# Side-chain swaps in a nanobody against MntR

The nanobody covers a largely helical surface of MntR, a bacterial transcriptional regulator. Glutamates, glutamines and lysines dominate this surface, with leucines and isoleucines among them.

Target sequence: MLTSTLEDYLEAIIILTKKNKKARIKDIGQHLKVKNPSVVSAVSTLIENGYARQKRYSHVELTQKGRIAAEQIHQKHKTIAKFLKDILKIDEHTAKKDACKIEHIISPQTYKKILLALEETER

Starting nanobody: QVQLVESGGGLVQPRGSLRLSCAASGFSIRYYLMSWYRQAPGKEREMVSTIFGLDDFTNYSDSVKGRFTISRDNAKNTVYLHMNSLKPEDTAVYYCNAIGGDRGPWGQGTQVTVSS

Predicted structure:
């Protein structure tokens, strides 16, 4: 099971890879607002668990396992933020901040209810 | 009751193109991470591509990157897989799915055969 901290790193890597075609240690640190030694430690753990591999010159690639995990986390983040903003009418800044925390702990049952609520408002 | 129906497969020559469709009913694809998988005879089902409906965040397996494009039409509740530069190795039954769901049985899928 991934820690919430490692989940944040997975999401950062896939976002940076899509945006810049590669995710470098330096860019991950800037994105997450953490120092490079912390990034190196987290990436090493992701590699040990089969979520990532490191290419030369400090760039990080996700494995297929890592991409699937990162996409699921990113999906939850965006969906929860939209629910908080559009359904509960929470301001955008607070909604994004709270979604980042909620996405790591939410049960599948609760997440399914959030999805259903969003679908109902589209009707 | 969620239903996904794949179509658009067929026999195609190498370097040819094909577009697969995945029509969804019982839920809105807009809020799900939609995916294409494929399974060749004697092999395990593998992820091909994913798309998140809220912001078109897409990903591809290394074997198809640059050749395949996933897209969607929310009004038709349909996901597409545009396959270009097809190779015999792409021969498989292609399935779509909503990631994060352990739904009922997979559908029939749609057969893609690339002749050698």
């Amino acid at each position: 099971m991934l820690t919430s901290t490692l989940e944040d790193y997975l999401e950062a890597i896939i976002i940076l890879t899509k945006k810049n075609k590669k995710a470098r240690i330096k860019d991950i640190g800037q994105h997450l607002k953490v120092k490079n030694p912390s990034v190196v430690s987290a990436v090493s753990t992701l590699i040990e668990n089969g979520y990532a591999r490191q290419k030369r010159y400090s760039h990080v690639e996700l494995t297929q396992k890592g991409r699937i995990a990162a996409e699921q986390i990113h999906q939850k983040h965006k969906t929860i933020a939209k629910f908080l903003k559009d359904i509960l009418k929470i301001d955008e800044h607070t909604a994004k901040k709270d979604a980042c925390k909620i996405e790591h702990i939410i049960s599948p049952q609760t997440y399914k209810k959030i999805l259903l609520a969003l679908e109902e408002t589209e009707r | 009751q969620v239903q996904l129906v794949e179509s658009g497969g067929g026999l195609v020559q190498p370097r040819g193109s094909l577009r697969l469709s995945c029509a969804a009913s019982g839920f809105s694809i807009r809020y799900y991470l939609m995916s294409w998988y494929r399974q060749a005879p004697g092999k395990e089902r593998e992820m091909v591509s994913t798309i998140f409906g809220l912001d078109d965040f897409t990903n591809y397996s290394d074997s198809v990157k640059g050749r395949f494009t996933i897209s969607r039409d929310n009004a038709k509740n349909t996901v597409y897989l545009h396959m270009n530069s097809l190779k015999p190795e792409d021969t498989a039954v292609y399935y779509c799915n909503a990631i994060g769901g352990d739904r009922g049985p997979w559908g029939q899928g749609t057969q893609v055969t690339v002749s050698s």

All structures and binding outcomes here are computed, and none has been measured. Numbering runs sequentially along each chain, without an antibody scheme.

## L33M/N59F

Binder Leu33 in CDR1 rests against target Glu71, Gln72 and Gln75, while Asn59 in CDR2 hydrogen-bonds to Glu71. Compared with the start, this mutant is predicted to bind far worse and is dropped. No reliable bound structure emerges, and neither swap can be blamed separately.

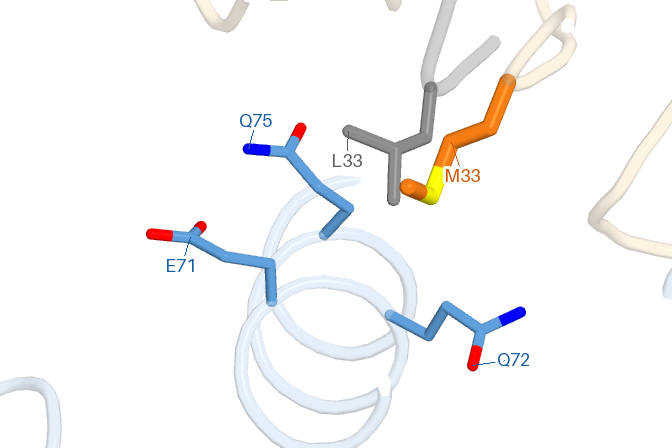
L33M beside target Glu71, Gln72 and Gln75, with the old side chain gray, the new one orange and target residues blue. Dashes in these pictures mark polar contacts in a single prediction; a bond that most other predictions lack is treated as absent in the text.

## L33S

The same binder leucine, against target Glu71, Gln72 and Gln75, becomes serine. Predicted binding is about flat, so the start is retained. Ser33 hydrogen-bonds to target Gln75 and the binder shifts, gaining a salt bridge to target Lys78 but losing contacts with Ile14, Lys18 and His74. These changes may cancel.

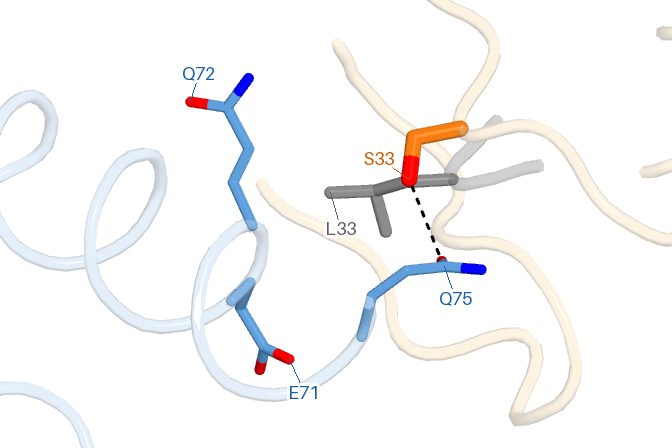
L33S beside target Glu71, Gln72 and Gln75.

## S28R/I99R

Binder Ser28 in CDR1 touches target Glu119, and Ile99 in CDR3 touches target Gln72. The pair is expected to make the binder superior to the start, and this becomes the best design so far. Arg28 keeps the Glu119 contact and adds a salt bridge to target Glu122, while Arg99 only grazes Gln72. Positive charge plausibly suits the acidic patch, though either swap could contribute.

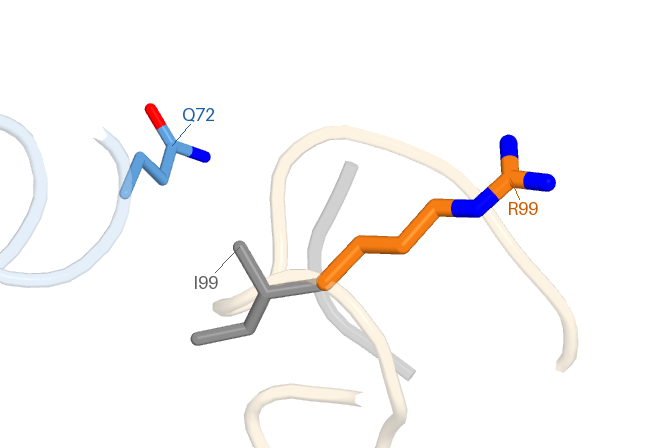
I99R beside target Gln72.

## Y31F

Binder Tyr31 in CDR1 lies against target Lys82, Leu118, Glu119 and Glu122, hydrogen-bonding to the last. The mutant's computed binding is roughly equivalent to that of the best design so far, and tyrosine stays. Phenylalanine loses that bond but preserves the packing and a backbone bond to target Gln75, suggesting that the ring matters more than its hydroxyl.

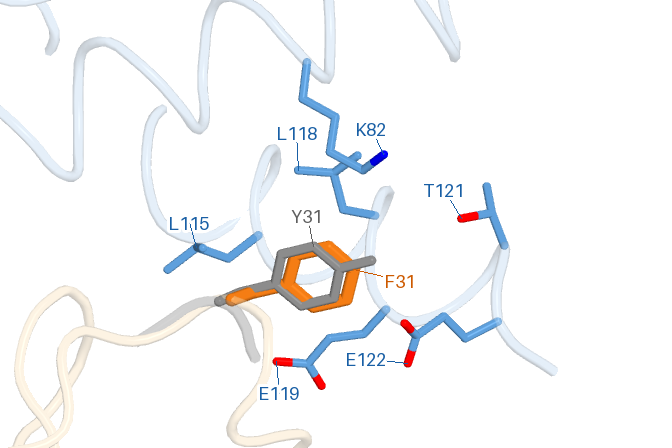
Y31F among target Lys82, Leu115, Leu118, Glu119 and Glu122.

## F27P

Binder Phe27 in CDR1 only brushes target Glu119. With proline, predicted binding falls sharply, and the swap is discarded. The mutant cannot be placed reliably on the target. So marginal a contact hardly explains this; proline may instead distort the loop.

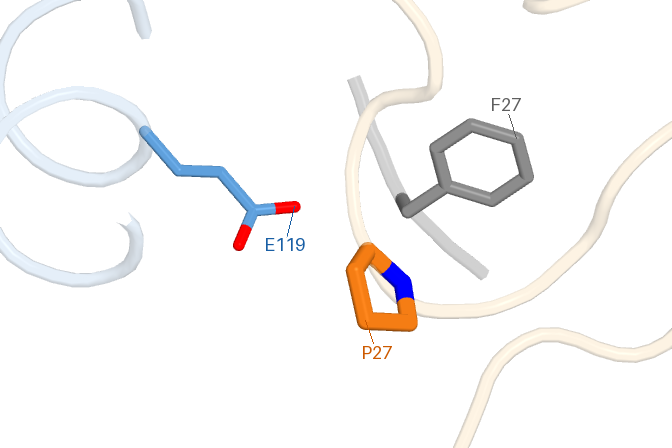
F27P near target Glu119.

## R28T

Binder Arg28 lies along target Glu119 and forms a salt bridge with Glu122. Threonine is expected to make the binder far inferior, so arginine stays. No dependable complex is modelled. Arginine's reach and charge probably both help beside these glutamates.

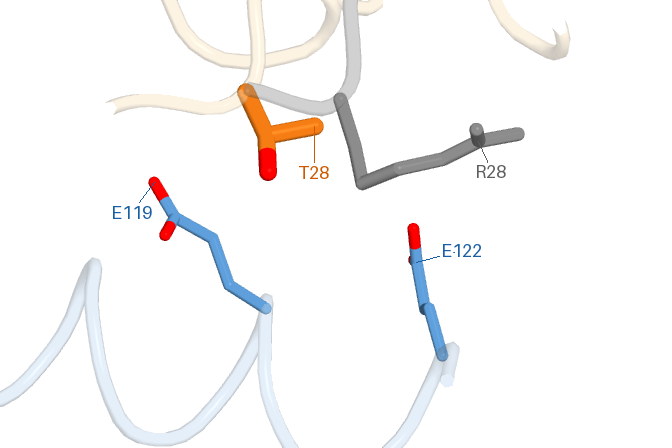
R28T beside target Glu119 and Glu122.

## Y32R/F57L

Binder Tyr32 in CDR1 contacts target Leu115 and hydrogen-bonds to Glu119; Phe57 in CDR2 covers target Ile14, Ile15, Lys18 and His74. Against the best design so far, modelled binding is much worse, and both swaps are dropped. There is no trustworthy bound arrangement. Losing aromatic packing may be responsible, at either site or both.

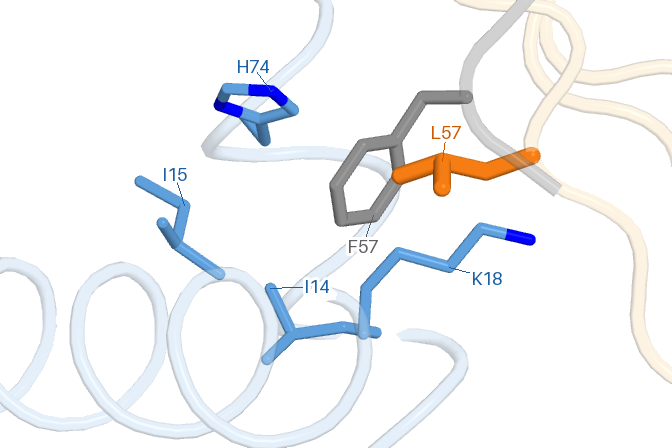
F57L among target Ile14, Ile15, Lys18 and His74.

## R99K

Binder Arg99, which scarcely reaches target Gln72, becomes lysine. Predicted binding goes down, and arginine is retained. Lys99 makes a backbone hydrogen bond to target Gln75, but CDR2 loses contacts with target Ile14 and Ile15. Positive charge alone seems insufficient, and the local contacts do not explain why.

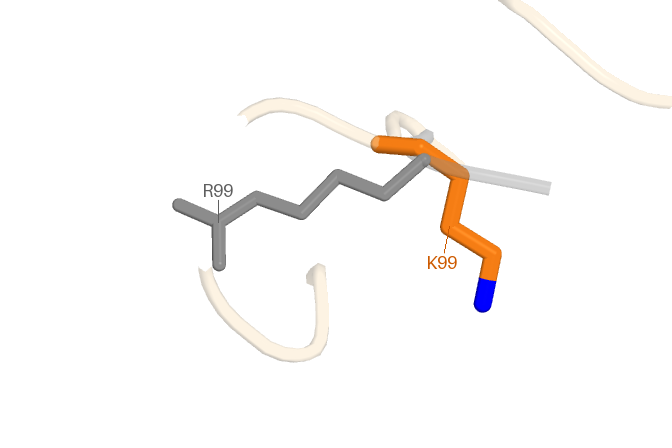
R99K, with no target residue close enough to be drawn.

## D55T

Binder Asp55 in CDR2 hydrogen-bonds to target His74. Threonine is expected to give an inferior binder and is not kept. It leans on target Lys78 as the nanobody shifts, and binder Leu54 loses contact with target Lys82. A carboxylate probably suits this lysine-rich stretch better.

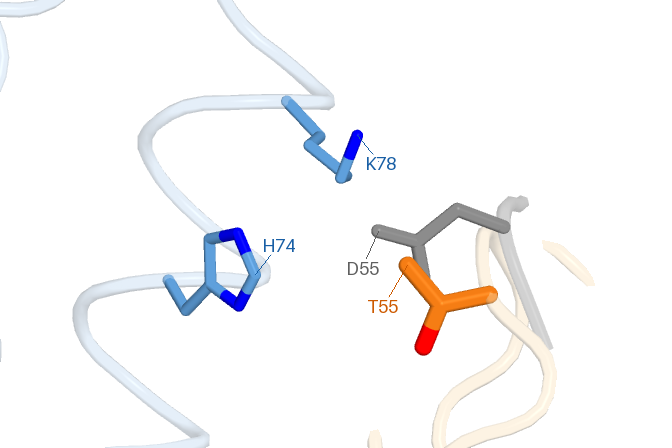
D55T beside target His74 and Lys78.

## F52H

Binder Phe52 in CDR2 sits against target Gln75 and Lys78. This mutant is computed to bind better and becomes the best design so far. His52 hydrogen-bonds to target Glu71 and Lys78 and touches His74. Binder Gly53 gains a backbone bond to target Gln75, although some contacts elsewhere lapse. A ring that can hydrogen-bond appears to match this polar site better than a hydrophobic one.

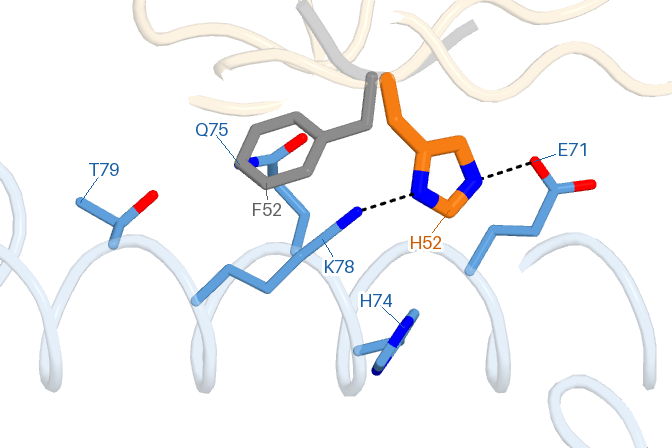
F52H among target Glu71, His74, Gln75, Lys78 and Thr79.

## N59L

Binder Asn59 touches and hydrogen-bonds to target Glu71. With leucine, predicted binding drops steeply, so asparagine stays. Leu59 meets target Arg67 instead, and backbone bonds to target Gln64 and Glu119 disappear. A hydrophobic side chain may be poorly suited beside Glu71, consistent with the earlier mutant containing N59F.

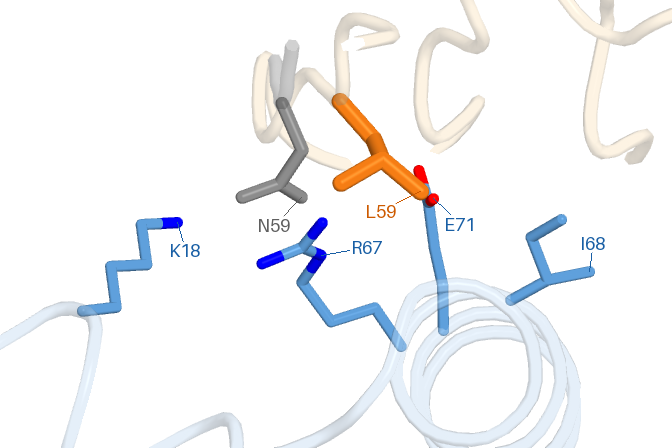
N59L among target Lys18, Arg67, Ile68 and Glu71.

## L54Q

Binder Leu54 in CDR2 nestles against target Lys78, Thr79 and Lys82. Glutamine is expected to weaken binding and is set aside. It hydrogen-bonds to Thr79 but leaves Lys82, and binder Tyr32 and His52 lose their bonds to target glutamates. Leucine probably fits the hydrocarbon stems of the lysines better.

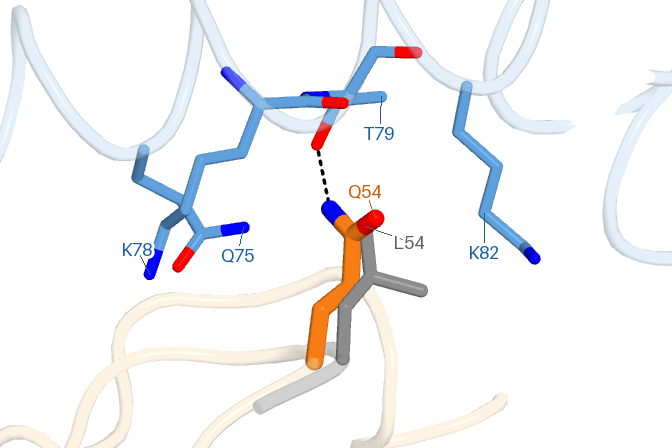
L54Q among target Gln75, Lys78, Thr79 and Lys82.

## T50N/G100T

Binder Thr50 in CDR2 both packs against and hydrogen-bonds to target Glu71; Gly100 in CDR3 has no consistent target contact. Computed binding is far worse than for the best design so far, and neither swap is kept. Asn50 retains the bond without the packing, while Thr100 skims target Lys112 and Leu115. These small changes do not explain so large a loss or identify its source.

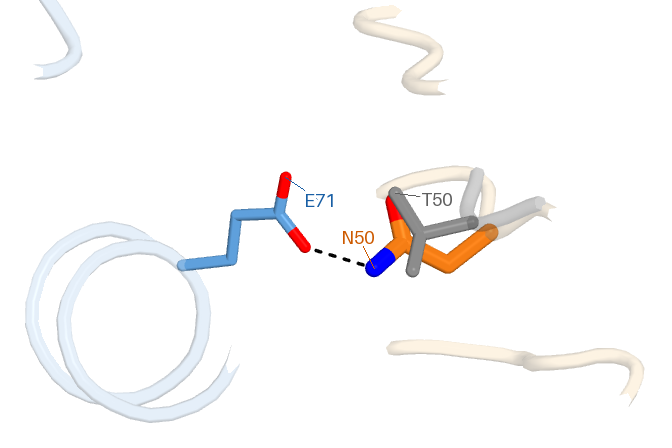
T50N beside target Glu71.

## G53D

Binder Gly53 in CDR2 hydrogen-bonds to target Gln75 through its backbone. Aspartate sends predicted binding far down, and glycine stays. No convincing complex results. An added side chain may crowd the helix or strain the loop, with charge perhaps compounding the cost.

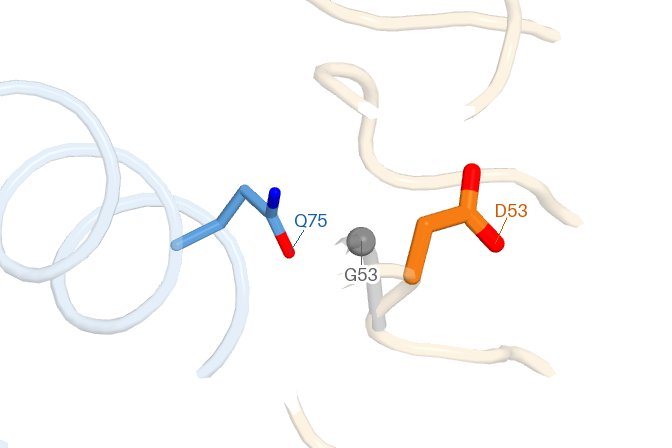
G53D beside target Gln75.

## Y31R/G53N

Binder Tyr31 now rests on target Leu118 and Glu119 and bonds to the Leu118 backbone, while binder Gly53 bonds to target Gln75. The pair is expected to make an inferior binder and is dropped. Arg31 only grazes target Leu115 and Glu119, and binder Tyr32 loses its contacts with both. Asn53 keeps the backbone bond and adds a hydrogen bond to target Thr79. Lost CDR1 packing may outweigh that gain, but the swaps are not separated.

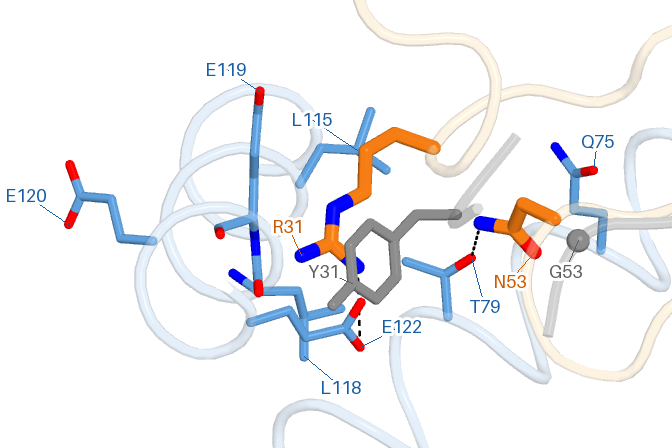
Y31R/G53N with target Gln75, Thr79, Leu115, Leu118, Glu119 and Glu122.

## R30H

Binder Arg30 in CDR1 forms a salt bridge with target Glu122. The mutant's modelled binding is better, making it the best design so far. His30 has no persistent target contact. Binder Tyr32 gains packing against target Glu119 and framework Met47 against target Ile68, while binder Asn59 loses its bond to target Glu71. The contacts at position 30 do not explain the gain, which may be indirect.

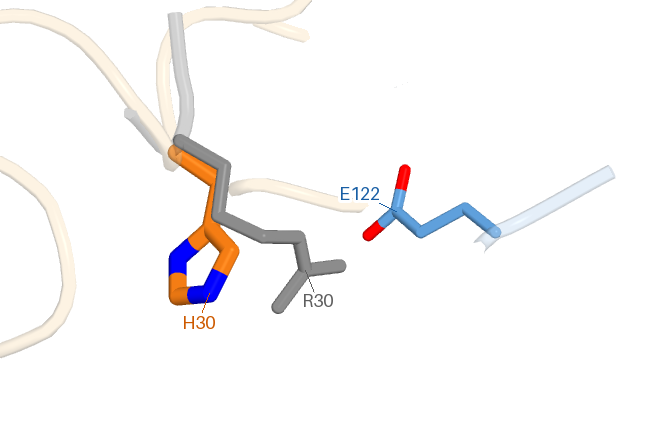
R30H near target Glu122.

## Y32L

Binder Tyr32 lies against target Leu115 and Glu119, hydrogen-bonding to the latter. With leucine, predicted binding goes down, so tyrosine stays. Leu32 keeps only the Leu115 contact, and CDR2 loses contacts with target Lys18 and His74. Although binder Tyr31 gains contacts, this site seems to prefer a side chain that can both pack and hydrogen-bond.

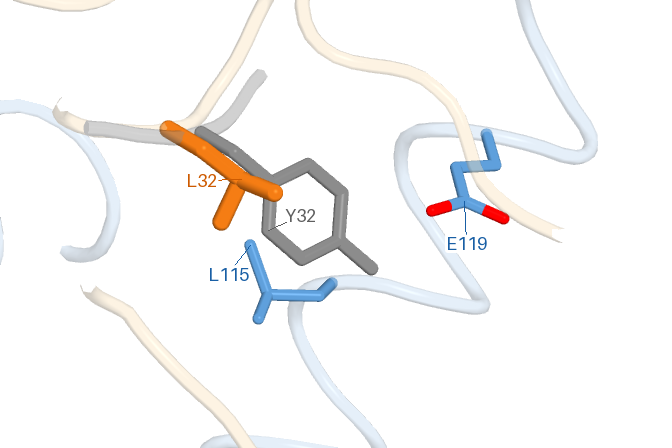
Y32L beside target Leu115 and Glu119.

## The final design: S28R/R30H/F52H/I99R

The best design overall carries these four swaps. It is predicted to bind far better than the start, with a confidently modelled interface.

Final nanobody: QVQLVESGGGLVQPRGSLRLSCAASGFRIHYYLMSWYRQAPGKEREMVSTIHGLDDFTNYSDSVKGRFTISRDNAKNTVYLHMNSLKPEDTAVYYCNARGGDRGPWGQGTQVTVSS

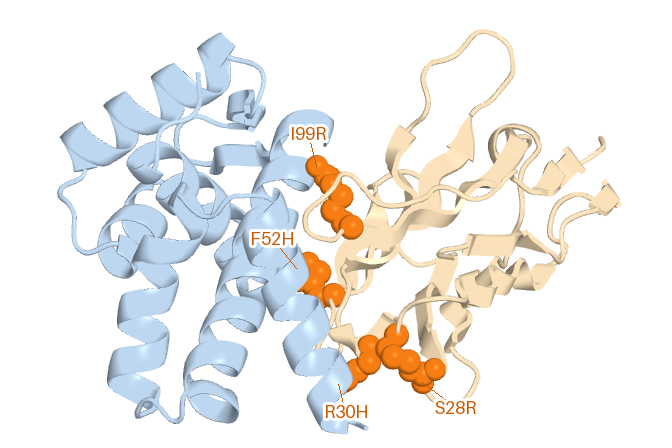
The final complex, with MntR pale blue, the nanobody pale orange and the side chains of S28R/R30H/F52H/I99R as orange spheres.

## What MntR wants from a binder

The predictions favor an interface carried by CDR1 and CDR2. Against target Leu115, Leu118, Glu119 and Glu122, they prefer arginine at binder position 28, an aromatic ring at 31 and tyrosine at 32. Binder position 33 tolerates leucine or serine.

Along the target helix from Glu71 to Lys82, they favor a hydrogen-bonding ring at binder position 52, small polar residues at 50 and 59, glycine at 53, hydrophobic leucine at 54 and acidic aspartate at 55. Binder Phe57 and Thr58 extend the modelled interface to target Lys18, and framework Met47 covers target Gln64, Arg67 and Ile68. Binder His30 is preferred to arginine, and Arg99 to lysine, despite little direct contact.

The predictions disfavor proline at binder position 27, threonine at 28 or 55, leucine at 32 or 59, aspartate at 53 and glutamine at 54. An added hydrogen bond or salt bridge does not guarantee better predicted binding, especially when it comes at the cost of packing elsewhere.